Q: The target is a cold-shock DNA-binding protein family member from Nostocales, possibly a single domain of it: MQTPLQVTFRNVQSSATVESKIREYVEKLNKLYNRITSCRVVVDLPHRNQNKGKLYHVQIDLTVPQGELVINRNPSQNQSHTNLYVALHDAFDIAKRQLISHLDMQRKV

The starting antibody Fv, with its heavy (HC) and light (LC) chains each numbered sequentially, is: VH: EVQLQQSGTVLARPGTSVKMSCKASGYTSDDTPIHWVKQRPGQGLEWIGSIFLDYGYSNYKQKFKGKAKLTAVTSASTAYMEVNSLTNEDSAVYYCTREELLLGFAYWGQGTLVTVSA VL: DIQMTQTTSSLSASLGDRVTIGCRASQDITRLLNWYQQKPDGAVRLLIYYADFLESGVPSRFSGSGSGTHFSLTISNLEQEDIGTYFCHQDATRSTTFGSGTKLEIK

In silico complex, binder last:
């Protein structure tokens, strides 16, 4: 069963390939926790620090029971994020950790 | 099928360097890094660092910064690790491995044995 | 860095036995712990990811449990092919770490 997913591209040309990769990540998260009710991903290329080139920003919003987990609310300063796929990997790696931490907090309650 | 093929055994002298390779085949992915792991004889596994094959961005465990250098040749689907200033402590089997998207190290190379002796 | 401790460095068991291998983390890693098997020839494979998820192709006699700082790997109905060294691995930090390993021998 697929988790509902919405991908928004801001200042970045939309790409079915990128959306497919994001779907793969979301399905991996769903394996870890099957109560994710929706996922929204914003892929952005904000004009930040123009002297260092453009850095991709990937924000992830996961809807779970009793709330919403927001990953990468603020843009990154990491220079490896000039590559979108590195930025995607790093964002979902953080999402994985935050999701598992949320699960542990619910068990303690 | 995903495969990681590593270069062969190296016999090296102290103070020199060694460069070993890890060739990936069976799929292409820009977002799944190659990881390197050290195992000394009779010892456990120790993570060295990782590199994104297509982009050359790398991360290192602190103790290996300056000791190991990770590089990649995208057109050859090959990651490299160079270990410098070799000592007996560097005698080990070195593995390359690749994560299954967020989910542990699912694919392993066969390992490269490095022996450092005077 | 997070220290991963496997206090049992080796153990010996008979075919058909139920074997439990422990692993302890120096700080709370939630469920971000994996298990690997290294065969005598050096080949390594992933068995369990995220404490208790069985990797594809791994026999169901392998199971994992635990959360926080204490984890275990259980092998039910031990078979000859299970000879090897078992490593736990934390993935809670970017600088991931492995346990020292537990060598399993068959009597």
């Amino acid at each position: 069963m697929q988790t509902p997913l919405q991908v928004t591209f801001r200042n970045v040309q939309s790409s079915a390939t990128v959306e497919s990769k994001i779907r793969e990540y979301v399905e991996k998260l769903n394996k870890l926790y099957n109560r994710i009710t929706s996922c929204r991903v914003v892929v952005d290329l904000p004009h930040r620090n123009q002297n260092k080139g453009k850095l991709y920003h990937v924000q992830i919003d996961l809807t779970v029971p009793q709330g919403e987990l927001v990953i990468n609310r603020n843009p990154s300063q990491n220079q490896s994020h000039t590559n979108l796929y590195v930025a995607l990997h790093d964002a979902f790696d953080i999402a994985k950790r935050q999701l598992i931490s949320h699960l542990d907090m619910q068990r303690k309650v | 099928e995903v495969q990681l093929q590593q270069s062969g055994t190296v016999l090296a002298r102290p103070g020199t360097s060694v460069k070993m390779s890890c060739k990936a085949s069976g799929y292409t992915s820009d977002d799944t890094p190659i990881h390197w792991v050290k195992q000394r004889p009779g010892q456990g596994l120790e993570w060295i660092g990782s590199i994104f094959l297509d982009y050359g961005y790398s991360n290192y465990k602190q103790k290996f910064k300056g000791k190991a250098k990770l590089t990649a040749v995208t057109s050859a689907s090959t990651a490299y690790m160079e270990v410098n200033s070799l000592t007996n402590e560097d005698s080990a089997v070195y593995y390359c491995t690749r994560e299954e998207l967020l989910l542990g190290f699912a694919y392993w190379g066969q390992g490269t044995l490095v022996t450092v002796s005077a | 860095d997070i220290q991963m401790t496997q206090t049992t460095s080796s153990l010996s068991a008979s075919l058909g036995d139920r074997v439990t291998i422990g692993c302890r983390a120096s700080q709370d890693i939630t469920r971000l712990l994996n298990w690997y098997q290294q065969k005598p020839d050096g080949a390594v494979r992933l068995l369990i990811y995220y404490a208790d998820f069985l990797e594809s192709g791994v026999p169901s006699r392998f199971s994992g449990s635990g959360s926080g700082t204490h984890f275990s790997l259980t092998i039910s109905n031990l078979e000859q092919e299970d000879i090897g060294t078992y490593f736990c691995h934390q993935d809670a930090t970017r600088s991931t770490t492995f346990g020292s390993g537990t060598k399993l021998e068959i009597k």

A: Every structure and every effect on binding here is a computed prediction, not a measurement.

Q: The first step puts asparagine in place of HC Tyr57 (CDR-H2), alanine in place of HC Leu101 (CDR-H3) and phenylalanine in place of LC Leu32 (CDR-L1). How does it fare?

A: It scores below the starting design, which remains the parent. The shorter HC side chains reach less of the target: Asn57 loses Ser80 and a hydrogen bond to Thr82, and Ala101 loses Glu24 and Tyr25. LC Phe32 reaches target Lys96, but LC Asp91 loses its salt bridge to that lysine.

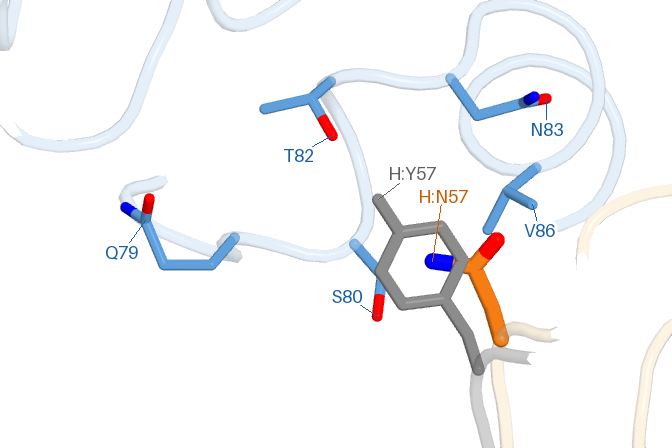
Asparagine (orange) in place of HC Tyr57 (gray), with target Ser80, Thr82 and Val86 (blue). In every panel, a dashed line is a polar contact in that particular model; the text follows the consensus of the predictions, so the two can differ.

Q: What about methionine in place of HC Phe52 (CDR-H2), tryptophan in place of HC Tyr57 and proline in place of HC Leu102 (CDR-H3)?

A: This scores far below the parent, with no reliable placement on the target. In the parent, HC Phe52 rests against target Val86 and His89, and HC Leu102 against Tyr25, Leu29 and Phe92. Proline may distort that loop, but the cause is unresolved.

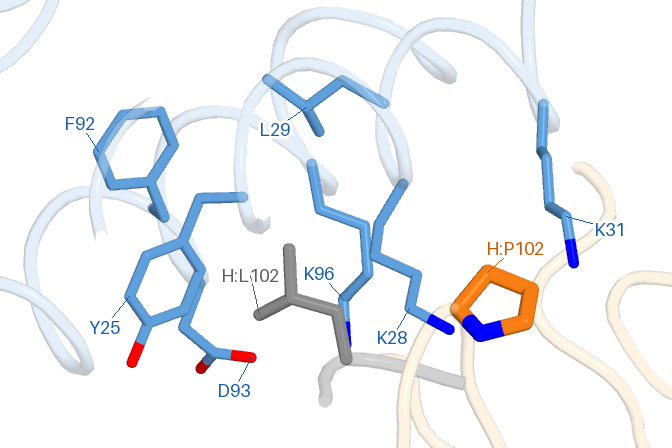
Proline in place of HC Leu102, overlaid on the parent's pose near target Tyr25, Leu29 and Phe92.

Q: And proline in place of HC Asp31 (CDR-H1), isoleucine in place of LC Arg31 (CDR-L1) and threonine in place of LC Asp91 (CDR-L3)?

A: The combination is computed to be unfavorable. LC Ile31 meets target Ile100 and removes a positive charge near Arg107. Losing the aspartates' salt bridges to target Lys21 and Lys96 may outweigh that relief.

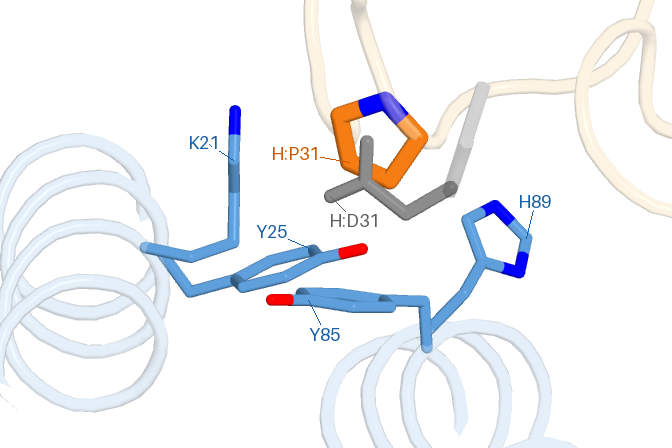
Proline in place of HC Asp31, with target Lys21, Tyr25 and Tyr85.

Q: Suppose histidine goes in place of HC Tyr57, with isoleucine in place of LC Arg31?

A: The pair scores below the parent. HC His57 keeps target Val86 but gives up Ser80 and Thr82. LC Ile31 only grazes target Leu32, so it offers little packing in return.

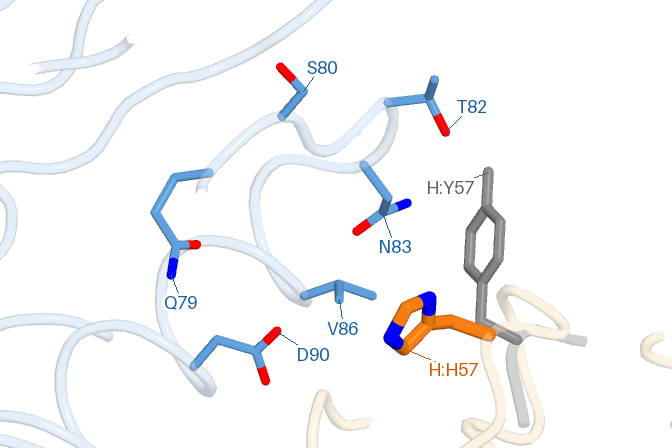
Histidine in place of HC Tyr57, with target Ser80, Thr82 and Val86.

Q: What follows from aspartate in place of HC Tyr55 (CDR-H2) and glycine in place of HC Glu100 (CDR-H3)?

A: They are computed to be strongly unfavorable, and the model of the complex becomes uncertain. They remove a ring lying across target Asn83, Tyr85 and Val86, and a salt bridge to Lys28. A small, charged aspartate probably suits that largely nonpolar patch poorly.

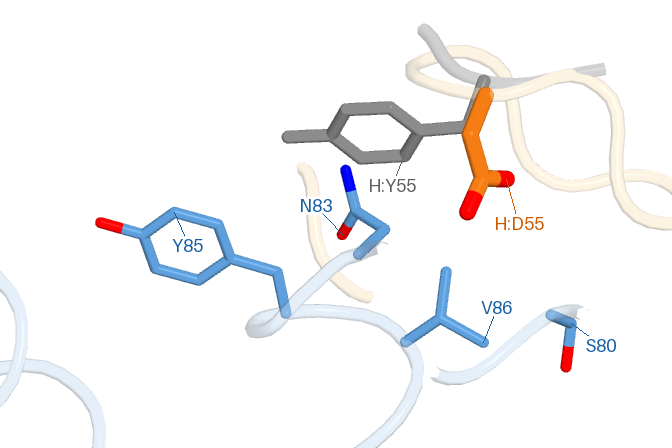
Aspartate in place of HC Tyr55, overlaid on the parent's pose near target Asn83, Tyr85 and Val86.

Q: How about glutamine in place of HC Pro33 (CDR-H1), threonine in place of HC Tyr55 and arginine in place of LC Thr30 (CDR-L1)?

A: That scores far below the parent. HC Gln33 hydrogen-bonds to target His89, and LC Arg30 adds a hydrogen bond to Ser101 and a salt bridge to Asp104. However, HC Thr55 loses target Tyr85 and Val86, and the polar gains may not compensate.

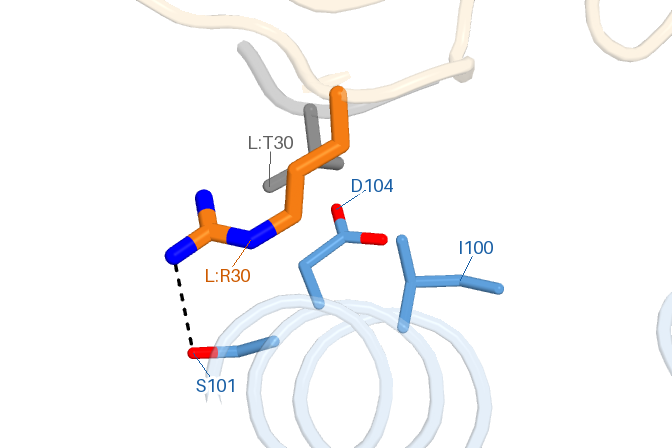
Arginine in place of LC Thr30, with target Ile100, Ser101 and Asp104.

Q: Next come phenylalanine in place of LC Tyr49 (framework), valine in place of LC Phe53 (CDR-L2) and threonine in place of LC Asp91. The result?

A: The variant scores below the parent. LC Phe49 picks up target Leu32 as LC Val53 lets it go. Uncharged LC Thr91 cannot keep the salt bridge to target Lys96, a possible cost in this pose.

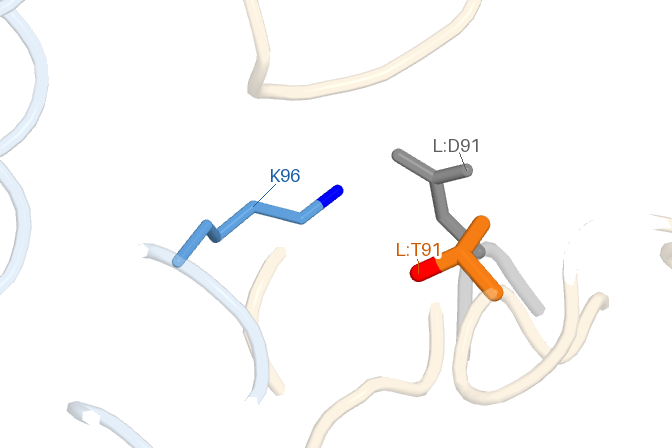
Threonine in place of LC Asp91, with target Lys96.

Q: What of tyrosine in place of HC Ser29 (CDR-H1), phenylalanine in place of HC Tyr57 and tryptophan in place of LC Tyr50 (CDR-L2)?

A: Together they are computed to be unfavorable. HC Tyr29 settles against target Lys21, but both replaced tyrosines lose hydrogen bonds, to target Thr82 and Lys96 respectively. Neither HC Phe57 nor HC Tyr55 now holds target Val86.

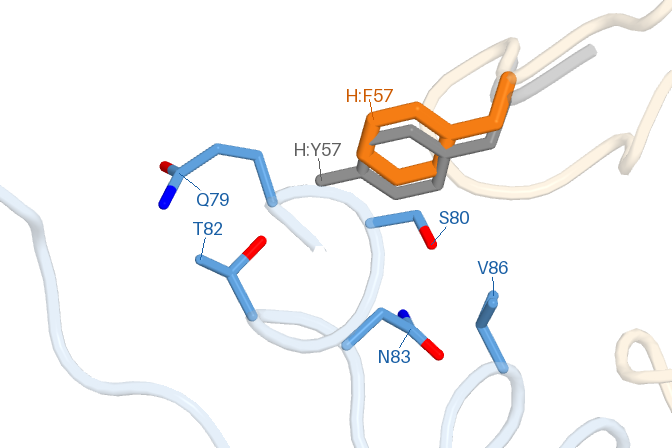
Phenylalanine in place of HC Tyr57, with target Ser80, Thr82 and Val86.

Q: And aspartate in place of HC Glu99 (CDR-H3), with phenylalanine in place of LC Leu32?

A: This pair falls far below the parent in score. The shorter HC Asp99 loses the hydrogen bond to target His89, while LC Phe32 keeps Arg97 but loses Ile100. As in the first step, LC Asp91 parts from target Lys96, suggesting that the ring disturbs its neighbors.

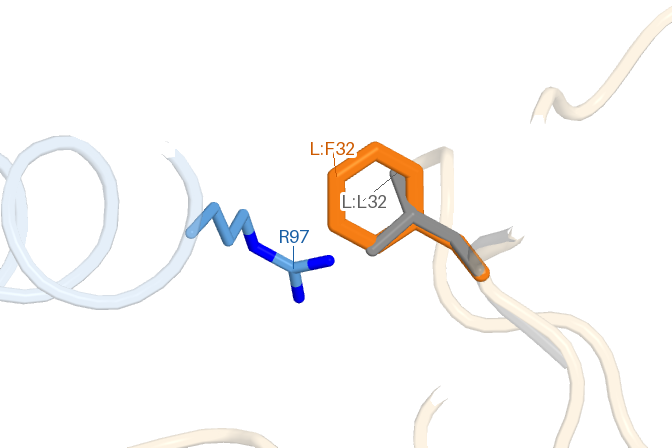
Phenylalanine in place of LC Leu32 near target Arg97, with the parent overlaid on the new pose.

Q: How do asparagine in place of HC Pro33 and valine in place of HC Tyr55 do?

A: They score below the parent. HC Asn33 only brushes target His89, where proline sat closely. HC Val55 keeps target Asn83 but loses Tyr85 and Val86, so being hydrophobic seems insufficient without tyrosine's reach.

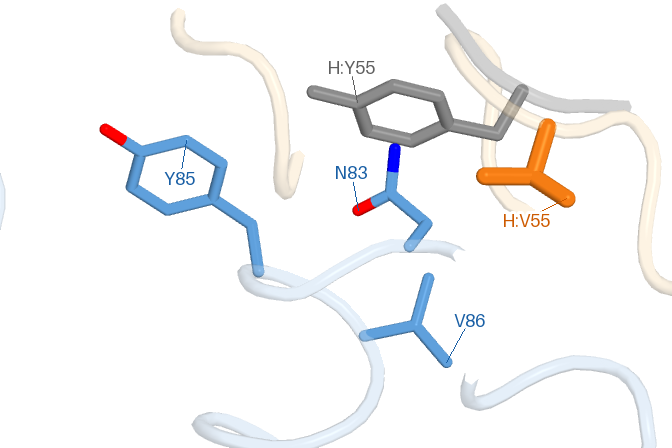
Valine in place of HC Tyr55, with target Asn83, Tyr85 and Val86.

Q: What about serine in place of HC Asp31 and aspartate in place of HC Phe52?

A: These substitutions are computed to be unfavorable. HC Ser31 trades the salt bridge to target Lys21 for a hydrogen bond to Tyr25. HC Asp52 largely abandons target Val86 and His89, and nearby packing loosens too, suggesting that the phenyl ring supports a cluster.

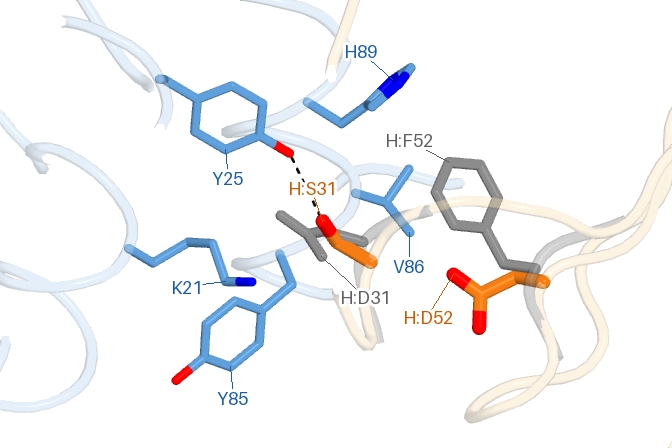
Serine in place of HC Asp31 and aspartate in place of HC Phe52, with target Lys21, Tyr25, Val86 and His89.

Q: And histidine in place of HC Tyr57, with serine in place of LC Thr30?

A: This scores above the parent and replaces it. HC His57 again keeps only target Val86, and LC Ser30 makes lighter contact with Ser101 and Asp104 than threonine did. The gain may lie nearby: LC Asp28 no longer crowds the like-charged target Asp104, LC Arg31 now meets that residue, and LC Asp52 forms a salt bridge with Arg107.

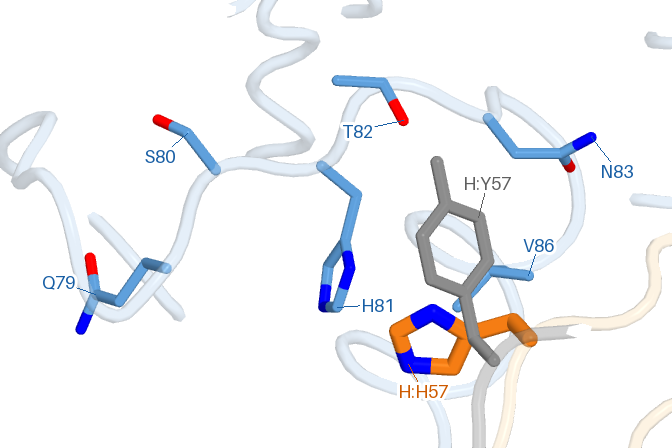
Histidine in place of HC Tyr57, with target Ser80, Thr82 and Val86.

Q: On that parent, what do isoleucine in place of HC Pro33 and phenylalanine in place of HC Leu101 do?

A: They are computed to be favorable, and both carry forward. HC Ile33 keeps target His89. HC Phe101 leaves target Glu24, retains Tyr25 and Lys28, and reaches Leu29, Phe92, Asp93 and Lys96, whose contact includes a backbone hydrogen bond. Filling this partly hydrophobic surface plausibly outweighs the lost bonds from HC Glu99 to target His89 and HC Glu100 to Lys28.

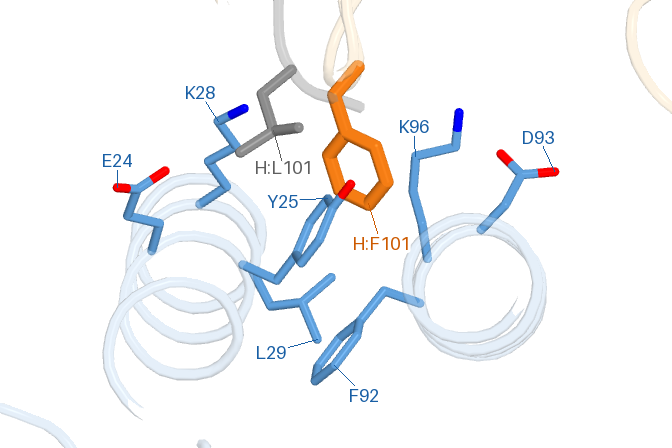
Phenylalanine in place of HC Leu101, with target Tyr25, Leu29, Phe92 and Lys96.

Q: Then tyrosine in place of HC Phe52 and isoleucine in place of LC Tyr50?

A: The design scores below its parent. HC Tyr52 preserves the packing and adds hydrogen bonds to target His89 and Asp90, while LC Ile50 keeps Ile100 but loses Leu32. That loss, or the cost of burying a hydroxyl, could be responsible.

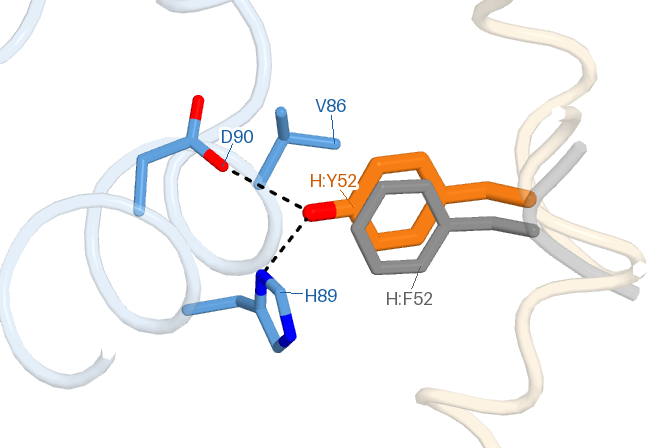
Tyrosine in place of HC Phe52, with target Val86, His89 and Asp90.

Q: What about isoleucine in place of each of HC Thr32 (CDR-H1), LC Arg31 and LC Asp91?

A: The set scores above the parent and becomes the new one. LC Ile31 trades a salt bridge with target Asp104 for packing against Ile100 and Asp104. LC Ile91 gives up bonds to target Arg97, aspartate's partner in this parent, and HC position 32 has no stable contact either way. HC Glu99 regains target His89, and HC Asp30 switches from Lys21 to Lys28. The contacts only partly explain the gain, and LC Ile31 also appears in lower-scoring variants, so context seems to matter.

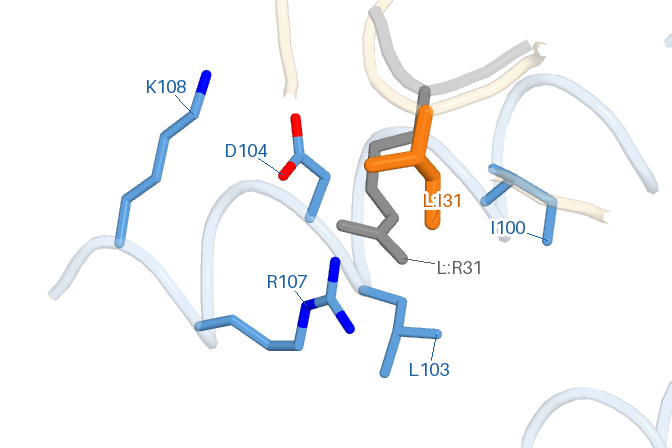
Isoleucine in place of LC Arg31, with target Ile100, Asp104 and Arg107.

Q: And phenylalanine in place of HC Ile33, with arginine in place of LC Ser30?

A: That is computed to be strongly unfavorable. HC Phe33 still touches target His89, but HC Glu99 loses its hydrogen bond there. LC Arg30 keeps target Ser101 but drops serine's hydrogen bond to Asp104, and LC Ser67 loses Lys108. Both may be too bulky.

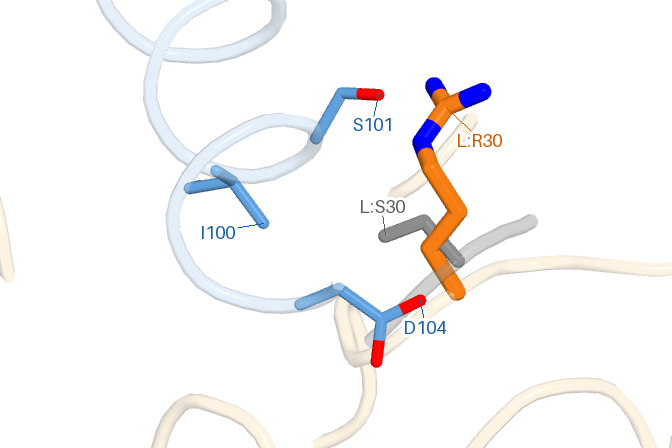
Arginine in place of LC Ser30, with target Ile100, Ser101 and Asp104.

Q: Which design is best overall?

A: The one carrying HC Ile32, Ile33, His57 and Phe101 with LC Ser30, Ile31 and Ile91. It scores far above the start, with a confidently predicted interface: VH: EVQLQQSGTVLARPGTSVKMSCKASGYTSDDIIIHWVKQRPGQGLEWIGSIFLDYGHSNYKQKFKGKAKLTAVTSASTAYMEVNSLTNEDSAVYYCTREEFLLGFAYWGQGTLVTVSA VL: DIQMTQTTSSLSASLGDRVTIGCRASQDISILLNWYQQKPDGAVRLLIYYADFLESGVPSRFSGSGSGTHFSLTISNLEQEDIGTYFCHQIATRSTTFGSGTKLEIK

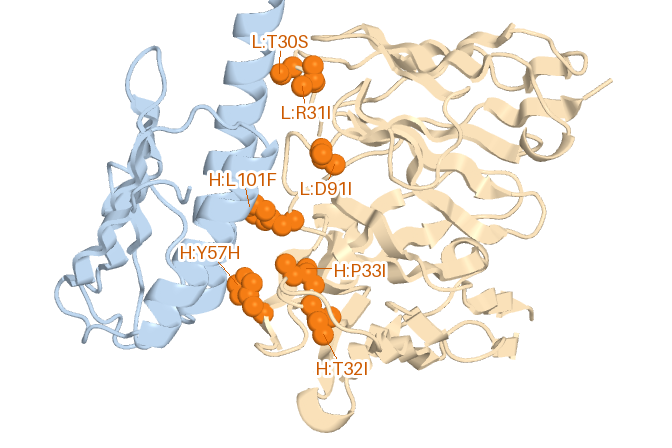
The final complex, with the target pale blue, the binder pale orange and the substituted side chains as orange spheres.

Q: What does this target want from a binder?

A: Substitutions always come in groups here, so individual preferences are inferences. The predictions favor aromatic cover on the target's helices: HC Phe101 against Tyr25, Leu29 and Phe92, HC Phe52 against Val86 and His89, and HC Tyr55 across Tyr85 and Val86. Aliphatic side chains suit the flanks, with HC Ile33 on target His89, HC Leu102 on Leu32, and LC Ile31 and Leu32 on Ile100. LC Tyr50 spans target Leu32 and Ile100.

Around this packing, they favor complementary polar groups: HC Asp30, HC Asp31 and LC Asp52 facing target Lys28, Lys21 and Arg107, LC Arg94 facing Asp90, HC Glu99 reaching His89, and a small LC Ser30 beside Asp104.

They disfavor designs that shrink HC Tyr55, replace HC Phe52 or LC Tyr50, or put arginine at LC position 30 or phenylalanine at LC position 32. Extra hydrogen bonds or salt bridges do not ensure better predicted binding, especially when packing is lost alongside them.